Designing a minibinder against a bAvd-like protein

The target is a bAvd-like domain-containing protein from the Parcubacteria group.

Target sequence: MYDLLKDVHVARRTFAKTEKYALGEKLENALLDVLLSILEAGRERHEWKVAAIEAALRNLEKARILIRLAWDTQQIHERRMSEWQAAGDKIGRMLGGWRKAS

Starting binder: SKVESLEEAVEEVEEEGNVSVEDFEKFMDKMGEVLIEELGISESLVQNFANLMKKQYKKMKEEGDYESAQAFAIFLLMLARALINYVKKQKANQ

Computed backbone of the complex, before any changes:
């Protein structure tokens, strides 16, 4: 599955500018969704708090996939990708712990 | 503006690399101001979010887990930059 996605992006190199802007926008939107999901999960007496935390985890996973894709399509260097994945891992562990305590 | 103040805070935190608890808390407060003023999110919801982030950061620093604290701060910086860009896009469309 992942190798197929990479092959599609490599085959479209002549449109790298357009794909770069679209990928950047998708990542920003995913990050904004993570922010809003975490905010929503923080509601006092929120009846579906677990569901909101799970939405935050899904949005985080989307962001992590897009970060990896940015590295695979040479839009960020490996140091940046590693740094951002470590950041995502810490947030994921926090959200997982928060879900368990809820 | 609140967005410009947040941008300055983001740059300061990025430059420090190992940001103090005080500076992280200031950054979170400025992020909260943008969430209230520009997105209209309730003050109580924003306060809950900011307090949770501050508590987590302070805990990592107190435990001497500076690697986790740095990764956590980097992620919050990524969220803040996405927020800044969103608000700027909304204002450009007005």
């Amino acid at each position: 599955m992942y190798d197929l996605l990479k092959d599609v992006h490599v085959a479209r190199r002549t449109f790298a500018k357009t794909e770069k802007y679209a990928l950047g926008e998708k990542l920003e939107n995913a990050l904004l969704d993570v922010l809003l999901s975490i905010l929503e999960a923080g509601r006092e007496r929120h009846e579906w708090k677990v569901a909101a935390i799970e939405a935050a985890l899904r949005n985080l996973e989307k962001a992590r996939i897009l970060i990896r894709l940015a590295w695979d399509t040479q839009q960020i260097h490996e140091r940046r990708m590693s740094e951002w994945q470590a950041a995502g891992d810490k947030i994921g562990r926090m959200l997982g712990g928060w879900r368990k305590a809820s | 503006s609140k967005v410009e103040s947040l941008e300055e805070a983001v740059e300061e935190v990025e430059e420090e690399g190992n940001v103090s608890v005080e500076d992280f808390e200031k950054f979170m407060d400025k992020m909260g101001e943008v969430l209230i003023e520009e997105l209209g999110i309730s003050e109580s919801l924003v306060q809950n979010f900011a307090n949770l982030m501050k508590k987590q950061y302070k805990k990592m620093k107190e435990e001497g887990d500076y690697e986790s604290a740095q990764a956590f701060a980097i992620f919050l910086l990524m969220l803040a930059r996405a927020l800044i860009n969103y608000v700027k896009k909304q204002k450009a469309n007005q």

All structures here are computed, and every statement about binding rests on a prediction rather than a measurement.

The first mutant carries F72L and L79F, both in the binder's fourth helix. F72 rests on target I91 and M94, and L79 on target L31, V34 and L35. The pair is predicted to diminish binding sharply, so the starting design remains the incumbent. L72 only grazes I91. F79 keeps the leucine's partners, but binder M53, F75 and L83 each lose a contact. Shrinking one hydrophobic side chain while enlarging another probably upsets the fit between the helices.

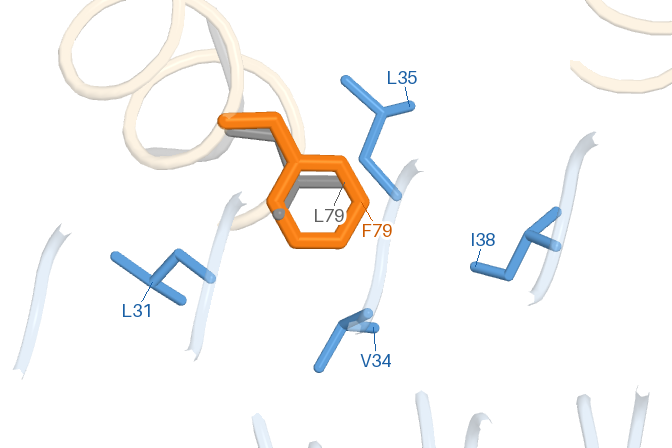
L79F beside target L31, V34, L35 and I38, with the old side chain gray, the new one orange and target residues blue. Each close-up shows one of several predicted models, with close polar atoms joined by dashes; the text counts only contacts that most of the models share.

L45F and M53Y alter the binder's third helix, where L45 lies against target L39, G42 and R43, and M53 against target M94. This mutant scores far below the incumbent. F45 keeps the same neighbors, but Y53 leaves M94 for target I38, and binder M31, I74 and L79 shed contacts. The rigid rings may be harder to accommodate than the aliphatic chains they replace.

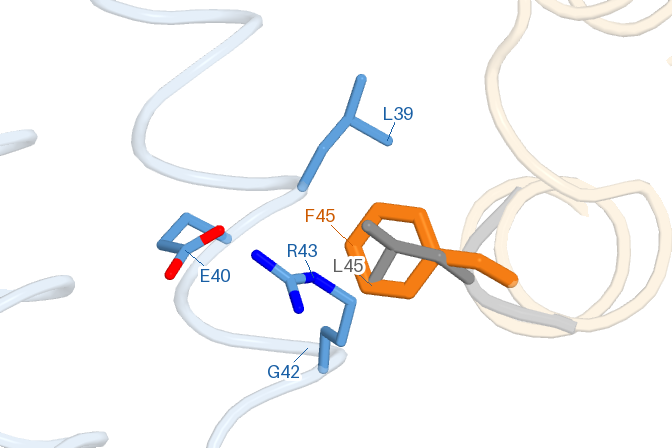
L45F with target L39, E40, G42 and R43.

Next come L79A and A82F, which move bulk along the fourth helix. Binder L79 covers target L31, V34 and L35, while A82 sits against target E28. Together they are expected to reduce affinity greatly, and the complex cannot be placed with confidence. A hollow at 79, crowding at 82, or both could be responsible.

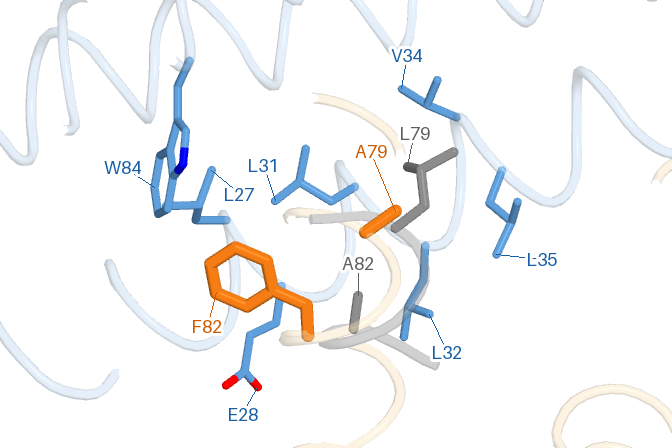
A82F and L79A near target E28, L31, L32, V34 and L35.

Binder M78 contacts target L31 and W84, and binder K89 forms a salt bridge with target E28. Substituting them with M78Q and K89Y is predicted to diminish binding severely. No reliable pose emerges, but chemistry suggests two costs: glutamine brings a polar amide to a greasy surface, and tyrosine cannot replace lysine's positive charge.

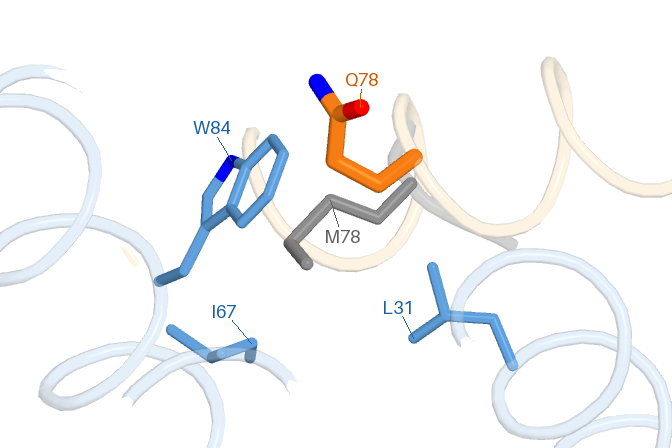
M78Q with target L31, I67 and W84.

L45F returns, now with F75D. Binder L45 touches target L39, G42 and R43, and F75 nestles among target L31, V34, L60, A87, G88 and I91. The mutant scores far below the incumbent, and its binding mode is uncertain. Aspartate is a likely culprit, since burying a charge in a nonpolar pocket means stripping away its water without compensation, though L45F may contribute.

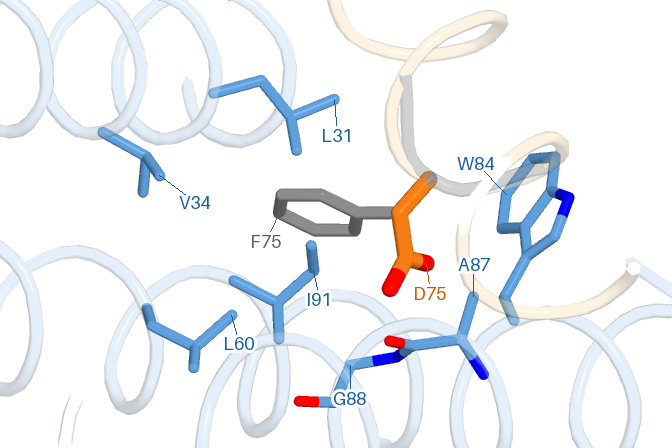
F75D overlaid on the incumbent's pose, among target L31, V34, L60, A87, G88 and I91.

F75W puts a larger ring in that same pocket, and A82N replaces the binder's alanine beside target E28. A large drop in affinity is expected. The prediction settles on no dependable arrangement. Both substitutions add volume where the proteins already meet, so either could obstruct close approach.

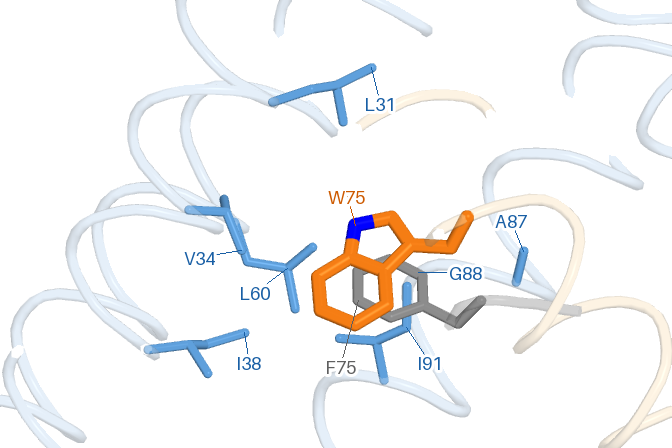
F75W with target L31, V34, I38, L60, A87, G88 and I91.

The following mutant combines Q56L and L76F. Binder Q56, in the third helix, leans on target M94, whereas L76, in the fourth, just brushes target I91. It scores below the incumbent. L56 hardly reaches M94, and F76 has no lasting target contact. Binder E67 gains a salt bridge to target K90, but S68 loses its hydrogen bond there, and L45 and M53 also lose contacts. The added hydrophobicity appears to find little target surface to cover.

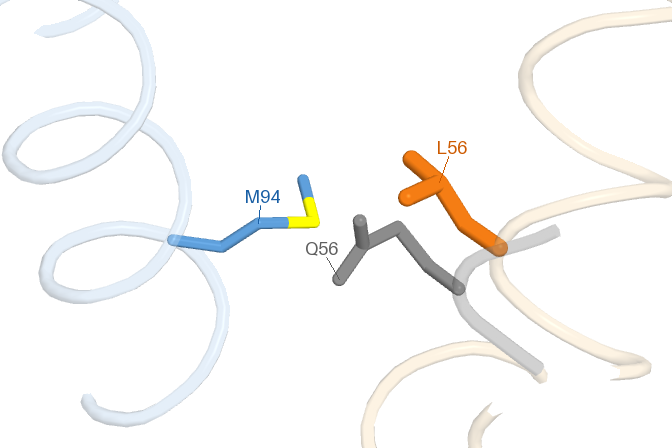
Q56L next to target M94.

Consider M28L with L52M. Binder M28, in the second helix, makes no consistent contact with the target, and L52, in the third, meets target W98. These substitutions are predicted to boost binding, and the mutant becomes the incumbent, carrying both forward. L28 remains off the interface and M52 still meets W98, so the contacts do not explain the gain. Flexible methionine might fit the tryptophan better, or leucine might steady the binder's fold.

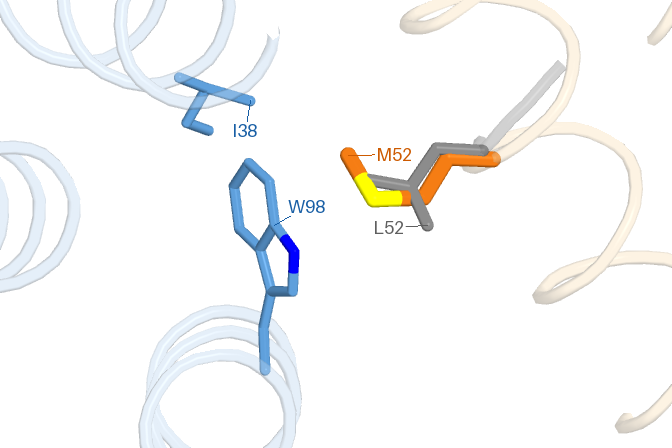
L52M with target I38 and W98.

L76Y and A82Y introduce tyrosines into the binder's fourth helix, where L76 grazes target I91 and A82 abuts target E28. The result scores far below the new incumbent. There is no trustworthy pose to inspect, but this repeats the pattern seen when phenylalanine or asparagine occupies position 82, hinting that space there is tight.

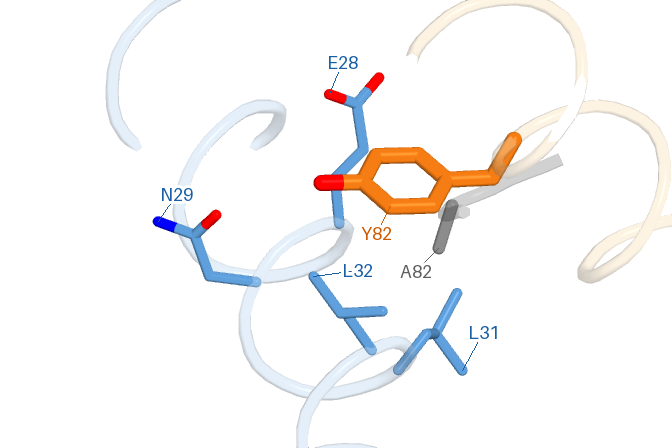
A82Y near target E28, N29, L31 and L32.

S68D and A71E add negative charge earlier in that helix. Binder S68 hydrogen-bonds to target K90, and A71 lightly touches target A86 and A87. Predicted binding is essentially unchanged, and the incumbent stays. D68 forms a salt bridge with K90, E71 lies on A86, and binder N48 gains a hydrogen bond to the backbone of target G42. Exposed polar interactions compete with water, which may be why these bring no net benefit.

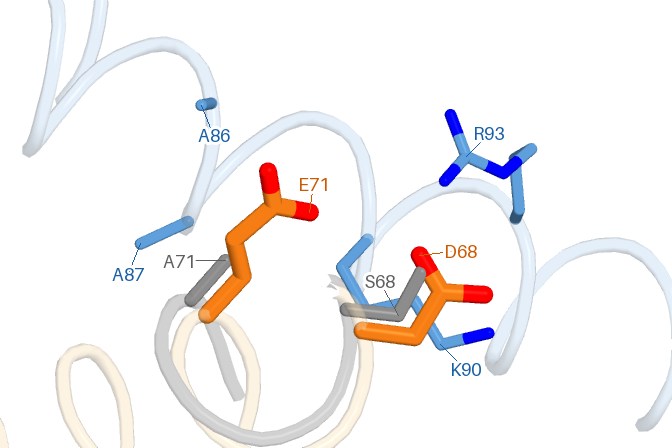
A71E and S68D with target A86, A87, K90 and R93.

In the binder's second helix, L35 rests on target L39, and in the third, M52 rests on target W98. The substitutions L35D and M52S are expected to reduce affinity markedly. Neither new residue holds a steady target contact. Binder Q56 also leaves M94, and F75 loses A87 and G88. Short polar side chains apparently cannot cover these hydrophobic patches, and the loosening seems to spread into the pocket.

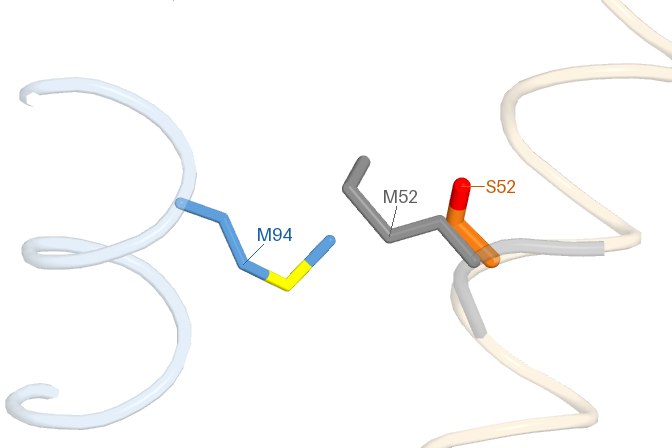
M52S near target M94, with the old binder laid onto the new pose.

N48Y and N85R lengthen two of the binder's asparagines. N48 skims target G42, and N85 hydrogen-bonds to target E28. This pair scores far below the incumbent. Y48 does settle on G42, and R85 makes a salt bridge with E28, but binder F75 loses target L31 and G88, and binder L83 loses target L35. The longer side chains may prop the interface open, buying peripheral contacts at the expense of central ones.

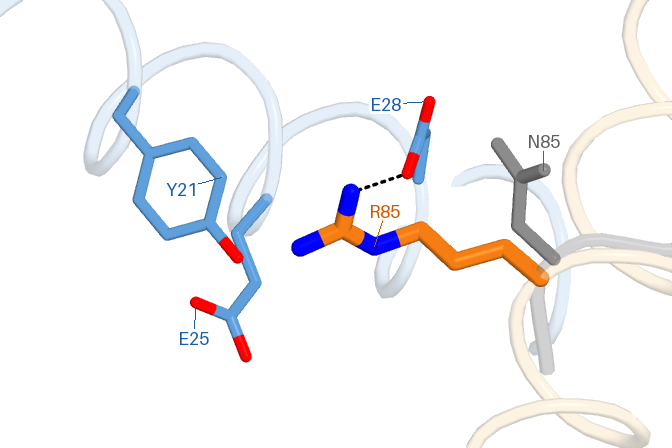
N85R with target Y21, E25 and E28.

Q56I and F75I place isoleucine at the binder's contact with target M94 and in the pocket that F75 fills. Binding is predicted to diminish substantially. I56 keeps M94, but I75 retains only A87 and I91. Binder D65 gains a salt bridge to target K90, while F72, I74 and L79 lose or exchange contacts. Hydrophobicity alone seems insufficient at 75, where isoleucine lacks the reach and flat shape of phenylalanine.

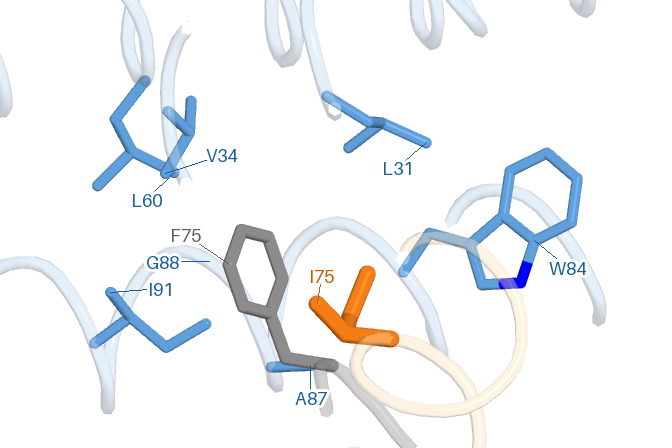
F75I among target L31, V34, L60, A87, G88 and I91.

Another mutant pairs L35A with Q56K, replacing the binder residues that touch target L39 and M94, respectively. It scores far below the incumbent. K56 still reaches M94, whereas A35 no longer holds L39. Alanine and aspartate at 35 both give up this contact, suggesting that leucine's length matters, although a cost from the new lysine cannot be excluded.

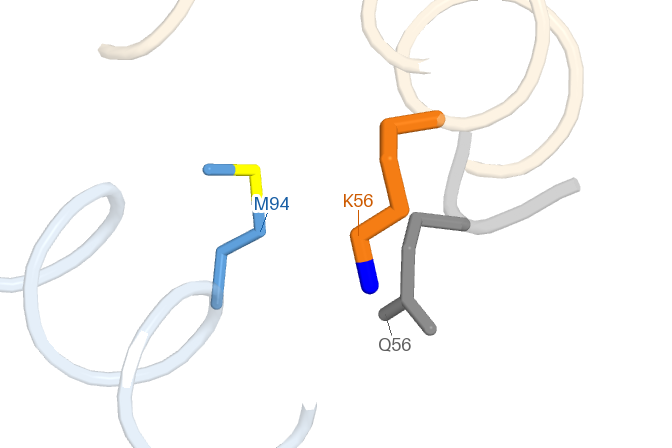
Q56K beside target M94.

A71V and A82L enlarge two alanines on the binder's fourth helix, the first barely reaching target A86 and A87, the second lying against target E28. They are expected to reduce affinity steeply, and the docking becomes uncertain. Aromatic, polar and aliphatic replacements at 82 have now all accompanied this result, pointing to size, though none is tested alone. Valine also suits a helix less well than alanine.

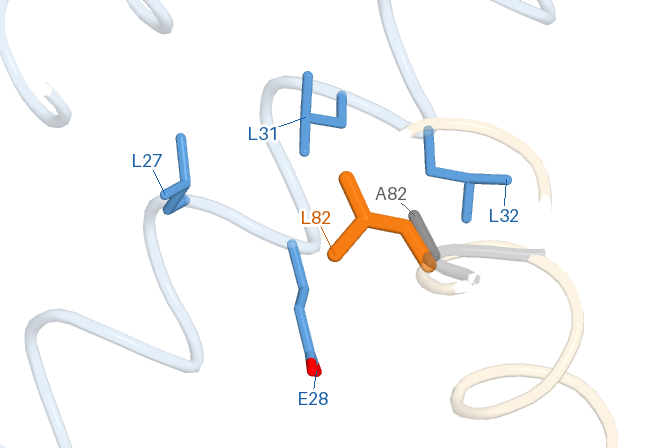
A82L overlaid on the incumbent's pose, near target L27, E28, L31 and L32.

S68D appears again, this time with A71Q. In the incumbent, S68 hydrogen-bonds to target K90 and A71 grazes target A86 and A87. The combination is predicted to boost binding, so both substitutions enter the new incumbent. D68 forms salt bridges with target K90 and R93, and Q71 lies along A86 and K90, although binder L83 loses target L35. This mutant differs from the S68D and A71E mutant only at 71, so glutamine is favored over glutamate in this setting. Its neutral amide may let D68 engage both basic residues without a competing negative charge nearby.

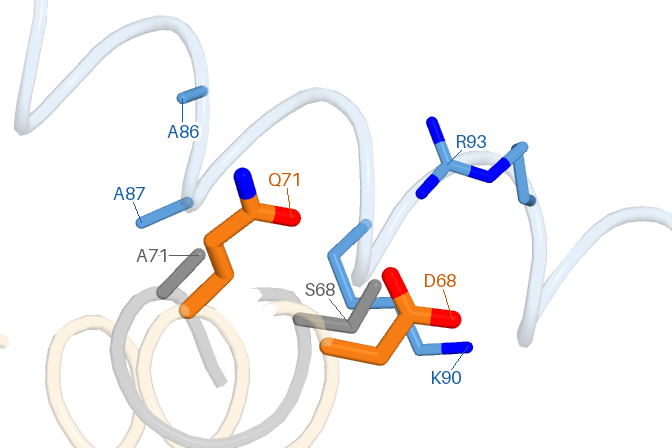
A71Q and S68D with target A86, A87, K90 and R93.

Q56N shortens the binder's amide against target M94, and Y86H changes the binder's ring against target L32. The mutant scores about level with the incumbent and is not adopted. N56 and H86 both keep their partners, so these positions seem to tolerate somewhat smaller residues of related character.

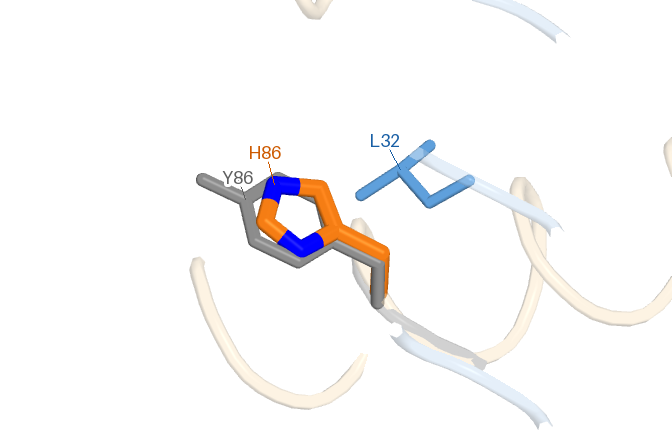
Y86H next to target L32.

E62D changes a third-helix binder residue with no steady target contact, and I74L changes a fourth-helix residue lying on target E83 and A87. Expected affinity hardly moves, and the incumbent is retained. D62 stays off the interface and L74 keeps both neighbors. Binder L83 regains target L35 while A82 loses target L31. These conservative substitutions appear to preserve the overall fit.

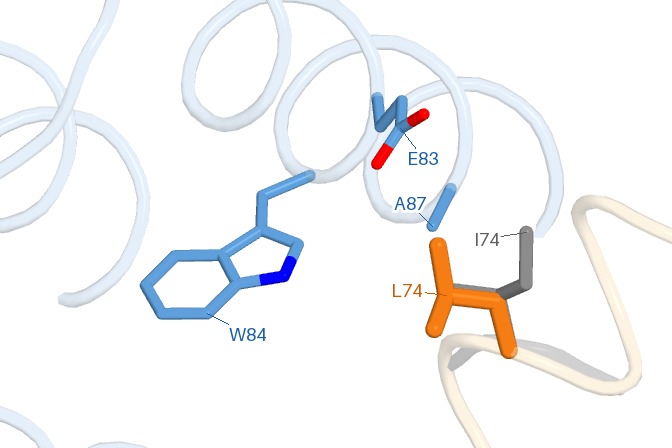
I74L with target E83, W84 and A87.

The best design overall carries M28L, L52M, S68D and A71Q. It scores above the starting binder, and its interface is predicted with confidence.

Final binder: SKVESLEEAVEEVEEEGNVSVEDFEKFLDKMGEVLIEELGISESLVQNFANMMKKQYKKMKEEGDYEDAQQFAIFLLMLARALINYVKKQKANQ

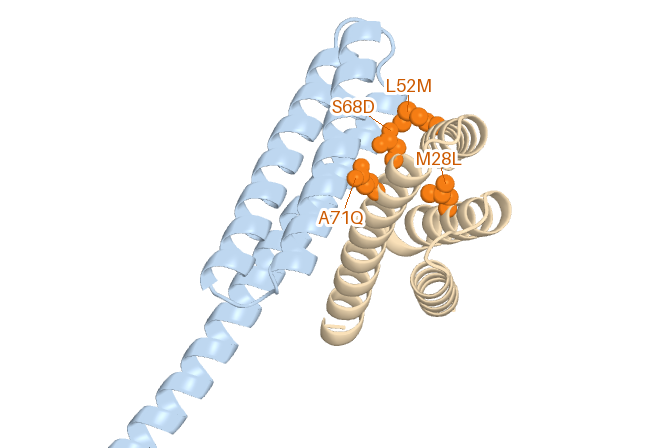
The whole final complex, with the target pale blue, the binder pale orange and side chains that differ from the start as orange spheres.

For this target, the predictions favor a closely fitted hydrophobic center with polar partners at its edges. Since substitutions come in pairs, most preferences at single positions are inferences. Binder F75 fills the pocket formed by target L31, V34, L60, A87, G88 and I91, supported by F72, M78 and L79 on the same helix. Binder M31, L35, L45 and F49 cover the patch around target L35, I38 and L39, while M52 and M53 meet target W98 and M94. These positions appear to need nonpolar side chains close to their present size and shape.

At one edge, the favored design sets an acidic residue at binder position 68 against target K90 and R93, with neutral glutamine at 71. At the other, binder N85 hydrogen-bonds to target E28, K89 pairs with target E25 and E28, and position 82 stays as small as alanine. Binder positions 56, 62, 74 and 86 accept conservative substitutions. The predictions argue against enlarging 82, resizing or charging 75, shortening the hydrophobic side chains at 35 and 52, and adding peripheral contacts that disturb the central packing.